A tryptophan, with its broad aromatic ring, sits in a loop at the binding site of this target, a DUF718 domain protein from Pseudogymnoascus. The site also offers a tyrosine, a phenylalanine, aliphatic side chains and several glutamates. The binder is a 63-residue minibinder that meets it with two helices. All structures and binding effects here are inferred by computation, and none has been observed.

Target sequence: MDSELSKQSLWVPRRASTASPIESPTSPTSGAQAQPPVPEHTESDGESSPLSPSDPTSTEPQQRQRRDSRVKNTGRRIAQIVKLKPEFVEQYKEYHANVWPEVLKQIKECQIRDYSIFHDPGTGILFASFLYVGYGFADDMERMRDNPKVREWWALTDGMQESLVEGAVSSADGGWWREVESVFYAA

Starting binder: NSSEADEAYSELFVKANKLEQEIMDIMFGKNGKNLSEEEKKILKEKMKEQISVNKKMRKLAEQ

The predicted pose of the binder on its target:
């Protein structure tokens, strides 16, 4: 299928998708790949690790050891903006009060945490912020893009939004949400 | 009754898929940018219905 080839070549290198498939799966256009990684050892969650091969079909102890001992990622904060068409403000809010469960599941599986979207009615800006705690943003976004329910959600939210990125086509093509730089952080 | 809940879920599932297709046809059928006011009204009504159907499906699935 043509879509899978397009998906691979166009999707991964140019975009960090927000997992705002709830609000928009619209790929952040730029910025996820620009940030240096944070030190991955600052968070502890008790990873004295069970075997990955607890999966009854797996007999690969090497996978158990490496995946369970994967260094905890303290995360990278990603922030993004897009415009919300004023005629769809009520619909956008109502959809996000009732996000499809398949979309919420995919967000979590793609290592996205602490996800918020804010709307400024004065400018029409939707502002999204999330913490990405995975180990390969491009790979995780490819998995998200491959999910048919996520793609349906993105098409819906794209239709209610207007991208701030010149030349943007869709969230599925990537580059729909514009990533904005972090200029201050205090822990 | 489990059998009645399964049938209700199946009917809602079919309705949800039809609504989604109708929404996409309106939203992107004219390249999505030049909807008339009537088309916008119809679209918003279908969106409201899709949200309602999806809520009912979720409620049945949680039983």
């Amino acid at each position: 299928m043509d879509s899978e080839l397009s998906k691979q070549s166009l999707w991964v290198p140019r975009r960090a998708s927000t997992a705002s498939p709830i609000e928009s799966p619209t790929s952040p256009t730029s910025g996820a790949q620009a940030q240096p990684p944070v030190p991955e050892h600052t968070e502890s969650d008790g990873e004295s690790s069970p075997l990955s091969p607890s999966d009854p079909t797996s007999t690969e102890p090497q996978q158990r050891q490496r995946r369970d001992s994967r260094v905890k990622n303290t995360g990278r904060r990603i922030a993004q903006i897009v415009k919300l068409k004023p005629e769809f403000v009520e619909q956008y809010k109502e959809y996000h009060a009732n996000v499809w469960p398949e979309v919420l599941k995919q967000i979590k599986e793609c290592q996205i945490r602490d996800y918020s979207i804010f709307h400024d009615p004065g400018t029409g800006i939707l502002f999204a912020s999330f913490l990405y705690v995975g180990y390969g943003f491009a790979d995780d976004m490819e998995r998200m893009r491959d999910n048919p329910k996520v793609r349906e959600w993105w098409a819906l939210t794209d239709g209610m939004q207007e991208s701030l990125v010149e030349g943007a086509v869709s969230s599925a093509d990537g580059g729909w949400w514009r990533e904005v730089e972090s200029v201050f952080y205090a822990a | 009754n489990s059998s009645e809940a399964d049938e209700a879920y199946s009917e809602l599932f079919v309705k949800a898929n039809k609504l989604e297709q109708e929404i996409m046809d309106i939203m992107f059928g004219k390249n999505g940018k030049n909807l008339s006011e009537e088309e916008k009204k119809i679209l918003k009504e279908k969106m409201k219905e899709q949200i309602s159907v999806n809520k009912k499906m979720r409620k049945l699935a949680e039983q």

The tryptophan is target W100. Binder helix 1 lies along target E152, A155, L156 and G159, while helix 2 runs from target E87 and F88, past Y95, to the loop around N98. Each step edits the binder and is compared with the incumbent, the best design so far.

## Step 1: K40->R/K55->A

We flag K40->R/K55->A as probably far looser than the incumbent. Both lysines are on helix 2. K40 forms a salt bridge with target E87, which arginine hardly reaches despite keeping the charge. K55 rests against target N98, and alanine only grazes it. Binder R58 also loses its hydrogen bond to the target's V99 backbone, so the cost may be spread along the helix.

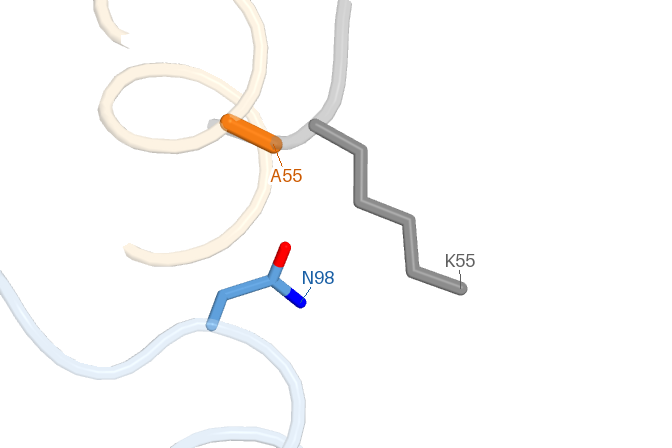
K55->A beside target N98, with the old side chain gray, the new one orange and the target blue. Each close-up shows one of several predicted models, with close polar atoms joined by dashes; the text follows the consensus of the predictions, so the two can differ.

## Step 2: V14->A/N54->F

The predicted effect of V14->A/N54->F on affinity is detrimental. Position 14, on helix 1, has no steady target contact either way. On helix 2, phenylalanine lies against target W100, which N54 only brushes. However, the pose shifts: binder I51 leaves target N98, and R58 trades its V99 backbone bond for one to N98. The ring may gain its contact at its neighbours' expense.

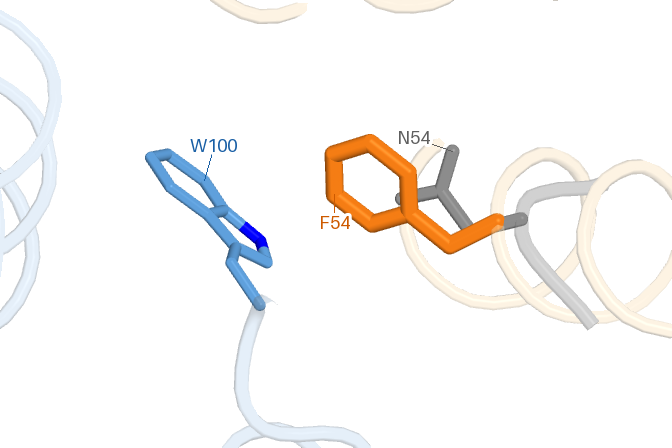
N54->F beside target W100.

## Step 3: F28->L/K44->L

Following F28->L/K44->L, predicted affinity decreases sharply. On helix 1, F28 covers target A155 and G159, whereas leucine keeps only A155. On helix 2, K44 lies along target E87, F88 and Q91 and hydrogen-bonds to the E87 backbone. Leucine cannot donate that bond and also loses Q91. The binder resettles, gaining some contacts, but its M47 comes off target Y95.

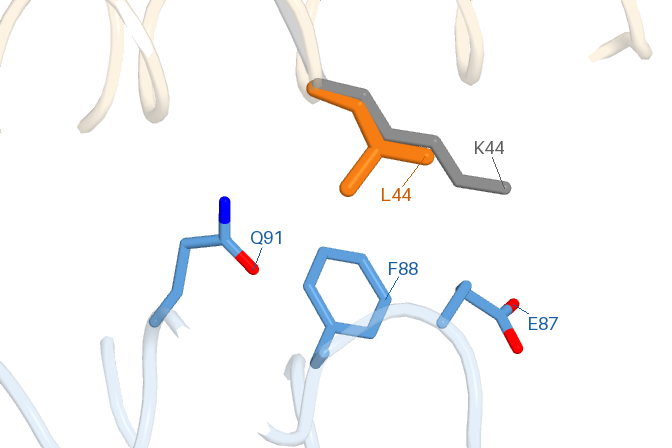
K44->L with target E87, F88 and Q91, the old binder laid onto the new pose.

## Step 4: E20->M/M47->W

If the binder takes on E20->M/M47->W, its engagement with the target will likely be severely impaired. The complex cannot be modelled reliably, so we have only the old contacts. E20, on helix 1, touches target E152. M47, on helix 2, nestles among target F88, Q91, Y95 and M160. A rigid tryptophan may not fit where flexible methionine does, though neither edit is tested alone.

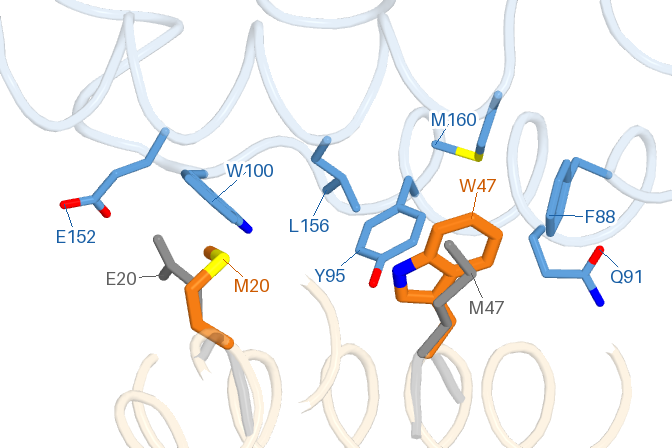
E20->M/M47->W laid onto the earlier pose, with target residues including F88, Y95, E152 and M160.

## Step 5: I51->L/R58->Y

Per the model, I51->L/R58->Y probably impairs recognition of the target greatly. Again no trustworthy pose emerges. On helix 2, I51 fits against target E94, Y95 and N98, and R58 bonds to the V99 backbone. Leucine's different branching or tyrosine's rigid bulk could be responsible, but there are no new contacts to tell us.

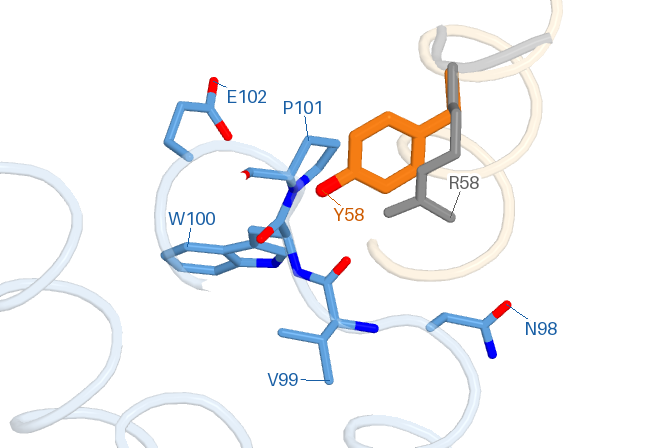
R58->Y laid onto the earlier pose, beside target N98 through E102.

## Step 6: K55->R/R58->Q

Introduced into this binder, K55->R/R58->Q is a predicted setback for binding. R55 keeps lysine's contact with target N98 and adds a hydrogen bond. Q58 retains the V99 backbone bond, adds one to the N98 backbone and touches P101. The visible loss is binder I51's contact with N98, which hardly explains the result. Remember that a new hydrogen bond replaces one to water and may bring little net gain.

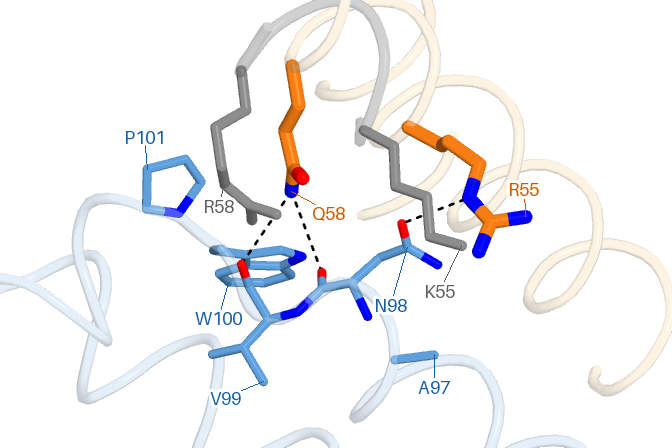
K55->R/R58->Q beside target A97 through P101.

## Step 7: E20->Y/R58->N

We flag E20->Y/R58->N as probably tighter than the incumbent. E20 holds a negative charge close to target E152. Tyrosine removes that repulsion, lies against both W100 and E152, and hydrogen-bonds to the E152 backbone. N58 gives up arginine's V99 bond and rests on target P101. The chemistry at position 20 is the more persuasive explanation, but the credit belongs to the pair, and both edits are carried forward.

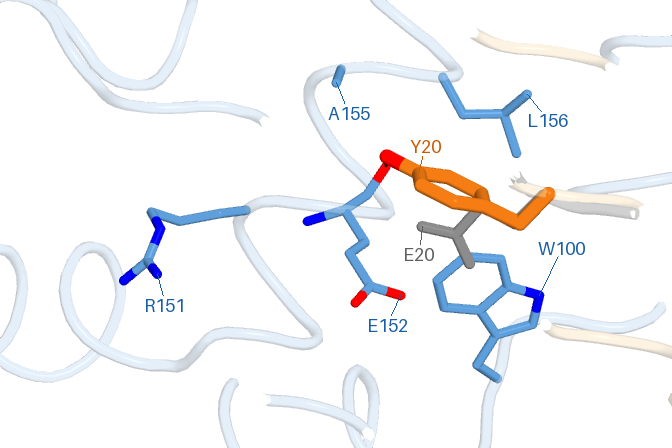
E20->Y with target W100, E152 and neighbours, the old binder laid onto the new pose.

## Step 8: D6->K/Q50->H

The expected effect of D6->K/Q50->H on affinity is beneficial. On helix 2, Q50 hydrogen-bonds to target Y95. Histidine keeps that bond and also sets its ring against the tyrosine, plausibly improving the fit. Position 6, on helix 1, makes no steady contact, although its charge reversal could act indirectly. Both edits join the incumbent.

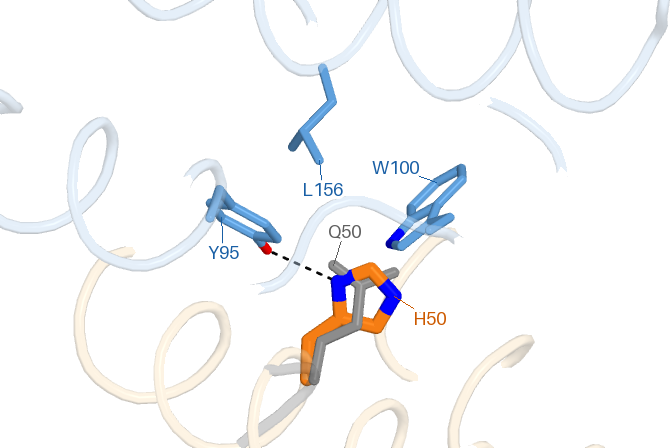
Q50->H with target Y95, W100 and L156.

## Step 9: M27->L/N54->H

Following M27->L/N54->H, predicted affinity is maintained. On helix 1, M27 lies over target G159, whose lack of a side chain allows a close approach. Leucine keeps that contact and adds F88, while H54 meets target W100 more fully than asparagine does. The pose shifts, the added contacts bring no evident gain, and the incumbent stays.

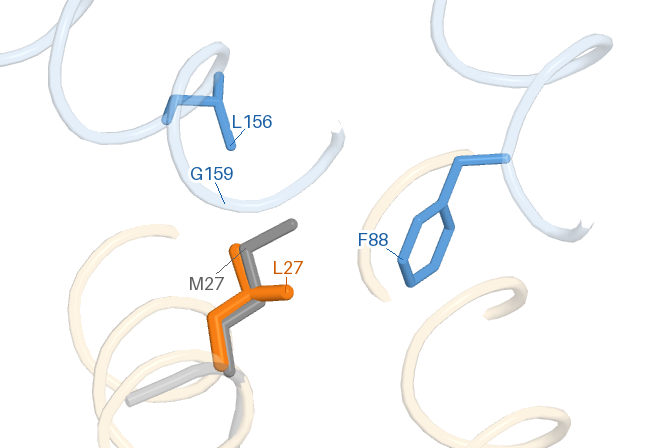
M27->L with target F88, L156 and G159, the old binder laid onto the new pose.

## Step 10: M24->F/K44->R

With M24->F/K44->R, engagement with the target will likely be impaired. On helix 1, M24 spans target A155 and L156, but phenylalanine keeps only A155. R44 retains target F88 and Q91 yet loses E87, including the backbone bond. In the shifted pose, binder K40 forms a salt bridge with E87, apparently without making up the difference. As in step 3, losing the K44 bond accompanies a worse prediction, though a second edit is present each time.

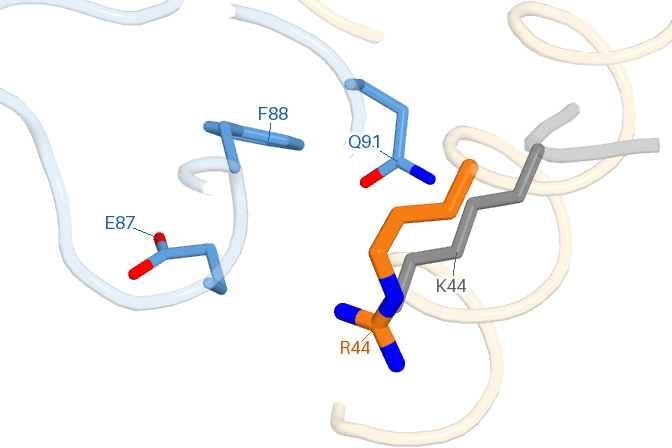
K44->R with target E87, F88 and Q91.

## Step 11: E45->A/N54->H

Per the model, E45->A/N54->H probably leaves recognition intact. Position 45, on helix 2, has no steady target contact before or after. H54 again leans on target W100, this time without a shift in pose. That contact seems to add little, and neither edit is kept.

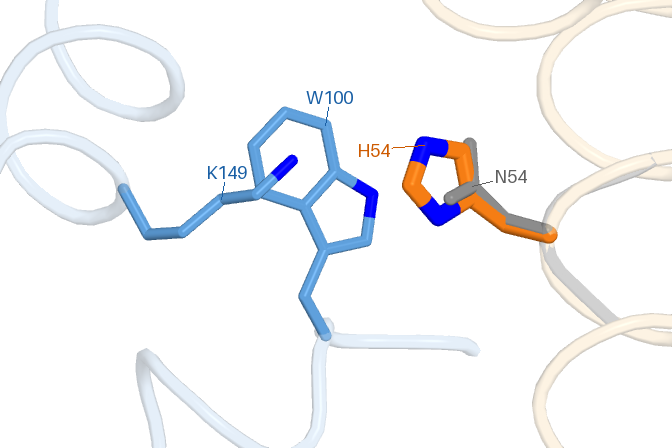
N54->H with target W100 and K149, the old binder laid onto the new pose.

## Step 12: M27->L/L43->A

M27->L/L43->A is predicted to be a neutral change for binding. On helix 2, L43 rests against target F88, and alanine still touches it in a shifted pose. L27 adds F88 to its G159 contact, binder L35 also reaches F88, and K40 meets target E87. These neighbours may offset the smaller side chain. The incumbent stands.

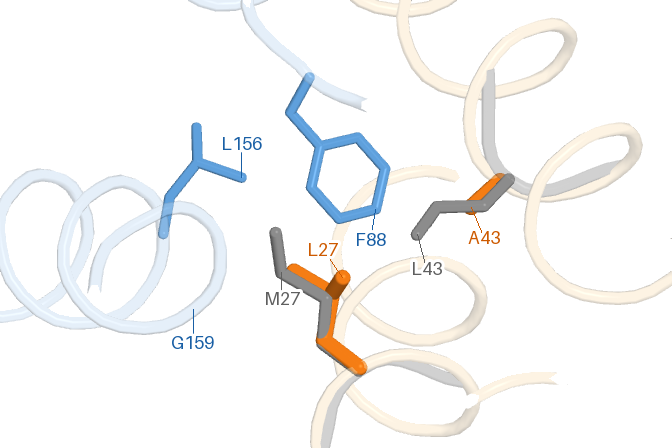
M27->L/L43->A with target F88, L156 and G159, the old binder laid onto the new pose.

## Step 13: N17->S/N54->H

We flag N17->S/N54->H as probably indistinguishable from the incumbent, which stays. Neither residue at position 17, on helix 1, holds a target contact. H54 once more reaches target W100, and binder M27 picks up L156. With different partner edits giving the same result, histidine at 54 looks tolerated but dispensable.

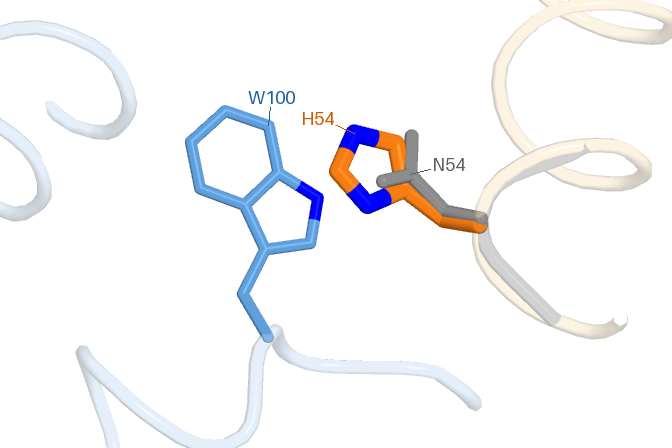
N54->H beside target W100.

## Step 14: N17->S/M27->L

From N17->S/M27->L, no effect on affinity is expected. S17 again makes no steady contact, while L27 keeps target G159 and adds F88 as the pose shifts. Leucine and methionine, both hydrophobic and similar in size, appear interchangeable here. The incumbent is unchanged.

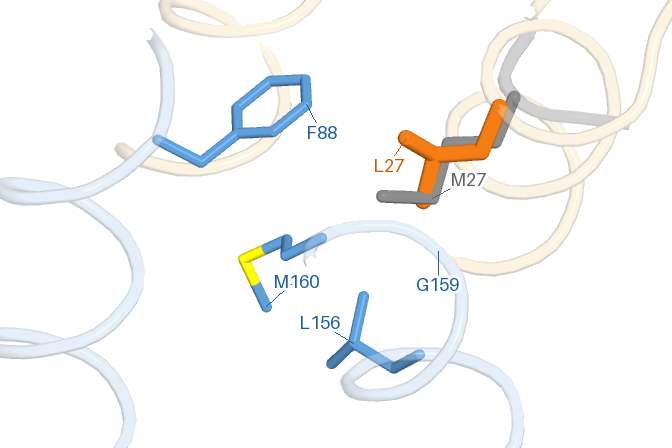
M27->L with target F88, L156, G159 and M160.

## Step 15: I23->V/F28->Y

Following I23->V/F28->Y, predicted affinity holds level. On helix 1, I23 skims target Y95 and L156, and valine skims only L156. F28 in the incumbent rests on target G159. Tyrosine instead lies against W11 and A155 and hydrogen-bonds to the A155 and G159 backbones. The cost of taking its hydroxyl out of water, or the smaller valine, may cancel any gain. Neither edit is kept.

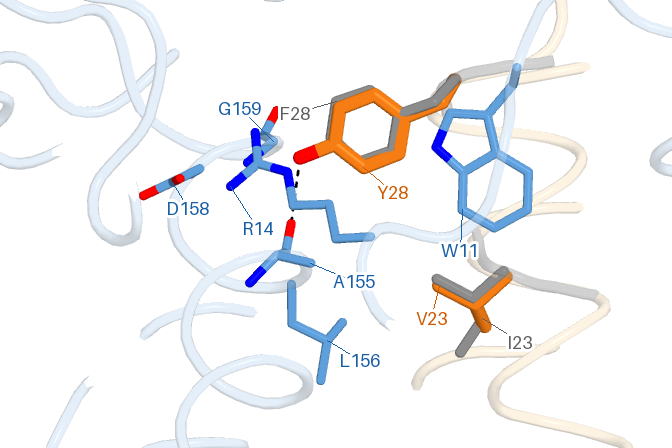
I23->V/F28->Y with target W11, A155, L156, G159 and neighbours, the old binder laid onto the new pose.

## Step 16: V14->A/L43->A

If the binder takes on V14->A/L43->A, engagement will likely be preserved. A43 nearly loses leucine's contact with target F88, but binder M27 now reaches that ring and K40 touches E87. Position 14 still has no steady contact. Its apparent tolerance here points toward N54->F as the trouble in step 2, though the incumbent differed then. Neither edit is carried forward.

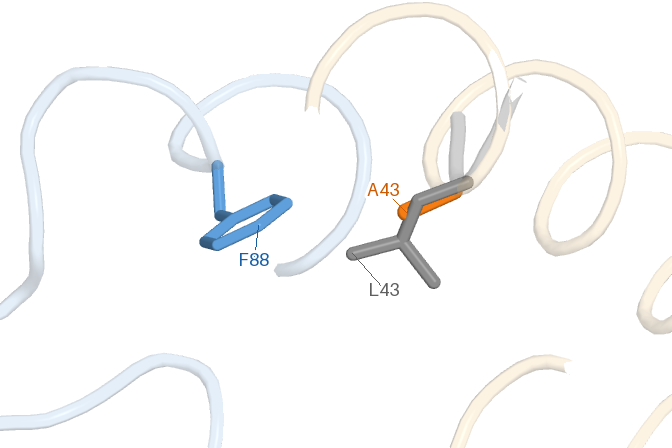
L43->A beside target F88.

## What this target wants

The best design overall comes from step 8 and carries D6->K/E20->Y/Q50->H/R58->N. It has a confidently modelled interface and is predicted to bind more tightly than the start.

Final binder: NSSEAKEAYSELFVKANKLYQEIMDIMFGKNGKNLSEEEKKILKEKMKEHISVNKKMNKLAEQ

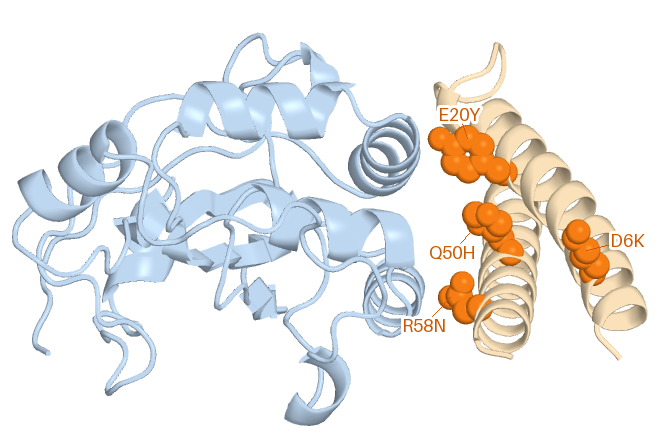
The final complex, with the target pale blue, the binder pale orange and side chains that differ from the start as orange spheres.

On binder helix 1, the predictions favor an uncharged aromatic at 20, spanning target W100 and E152, over an acid. They favor methionine at 24 against A155 and L156, methionine or leucine at 27 over G159, and phenylalanine or tyrosine at 28.

On helix 2, they favor K44 bonding to the target's E87 backbone, flexible M47 among F88, Q91, Y95 and M160, and H50 both bonding to and lying against Y95. Beyond these, I51 and K55 contact target N98, and a compact polar N58 rests on P101. Positions 14, 17, 43 and 45 appear tolerant of smaller residues.

The predictions argue against replacing K44 or K55, swapping the ring at 28 for leucine, or putting large rings at 24, 47, 54 or 58. Because every edit comes with a partner, these warnings are inferences. Across the steps, the predictions favor designs that keep the central contacts intact, and extra contacts alone do not ensure a gain.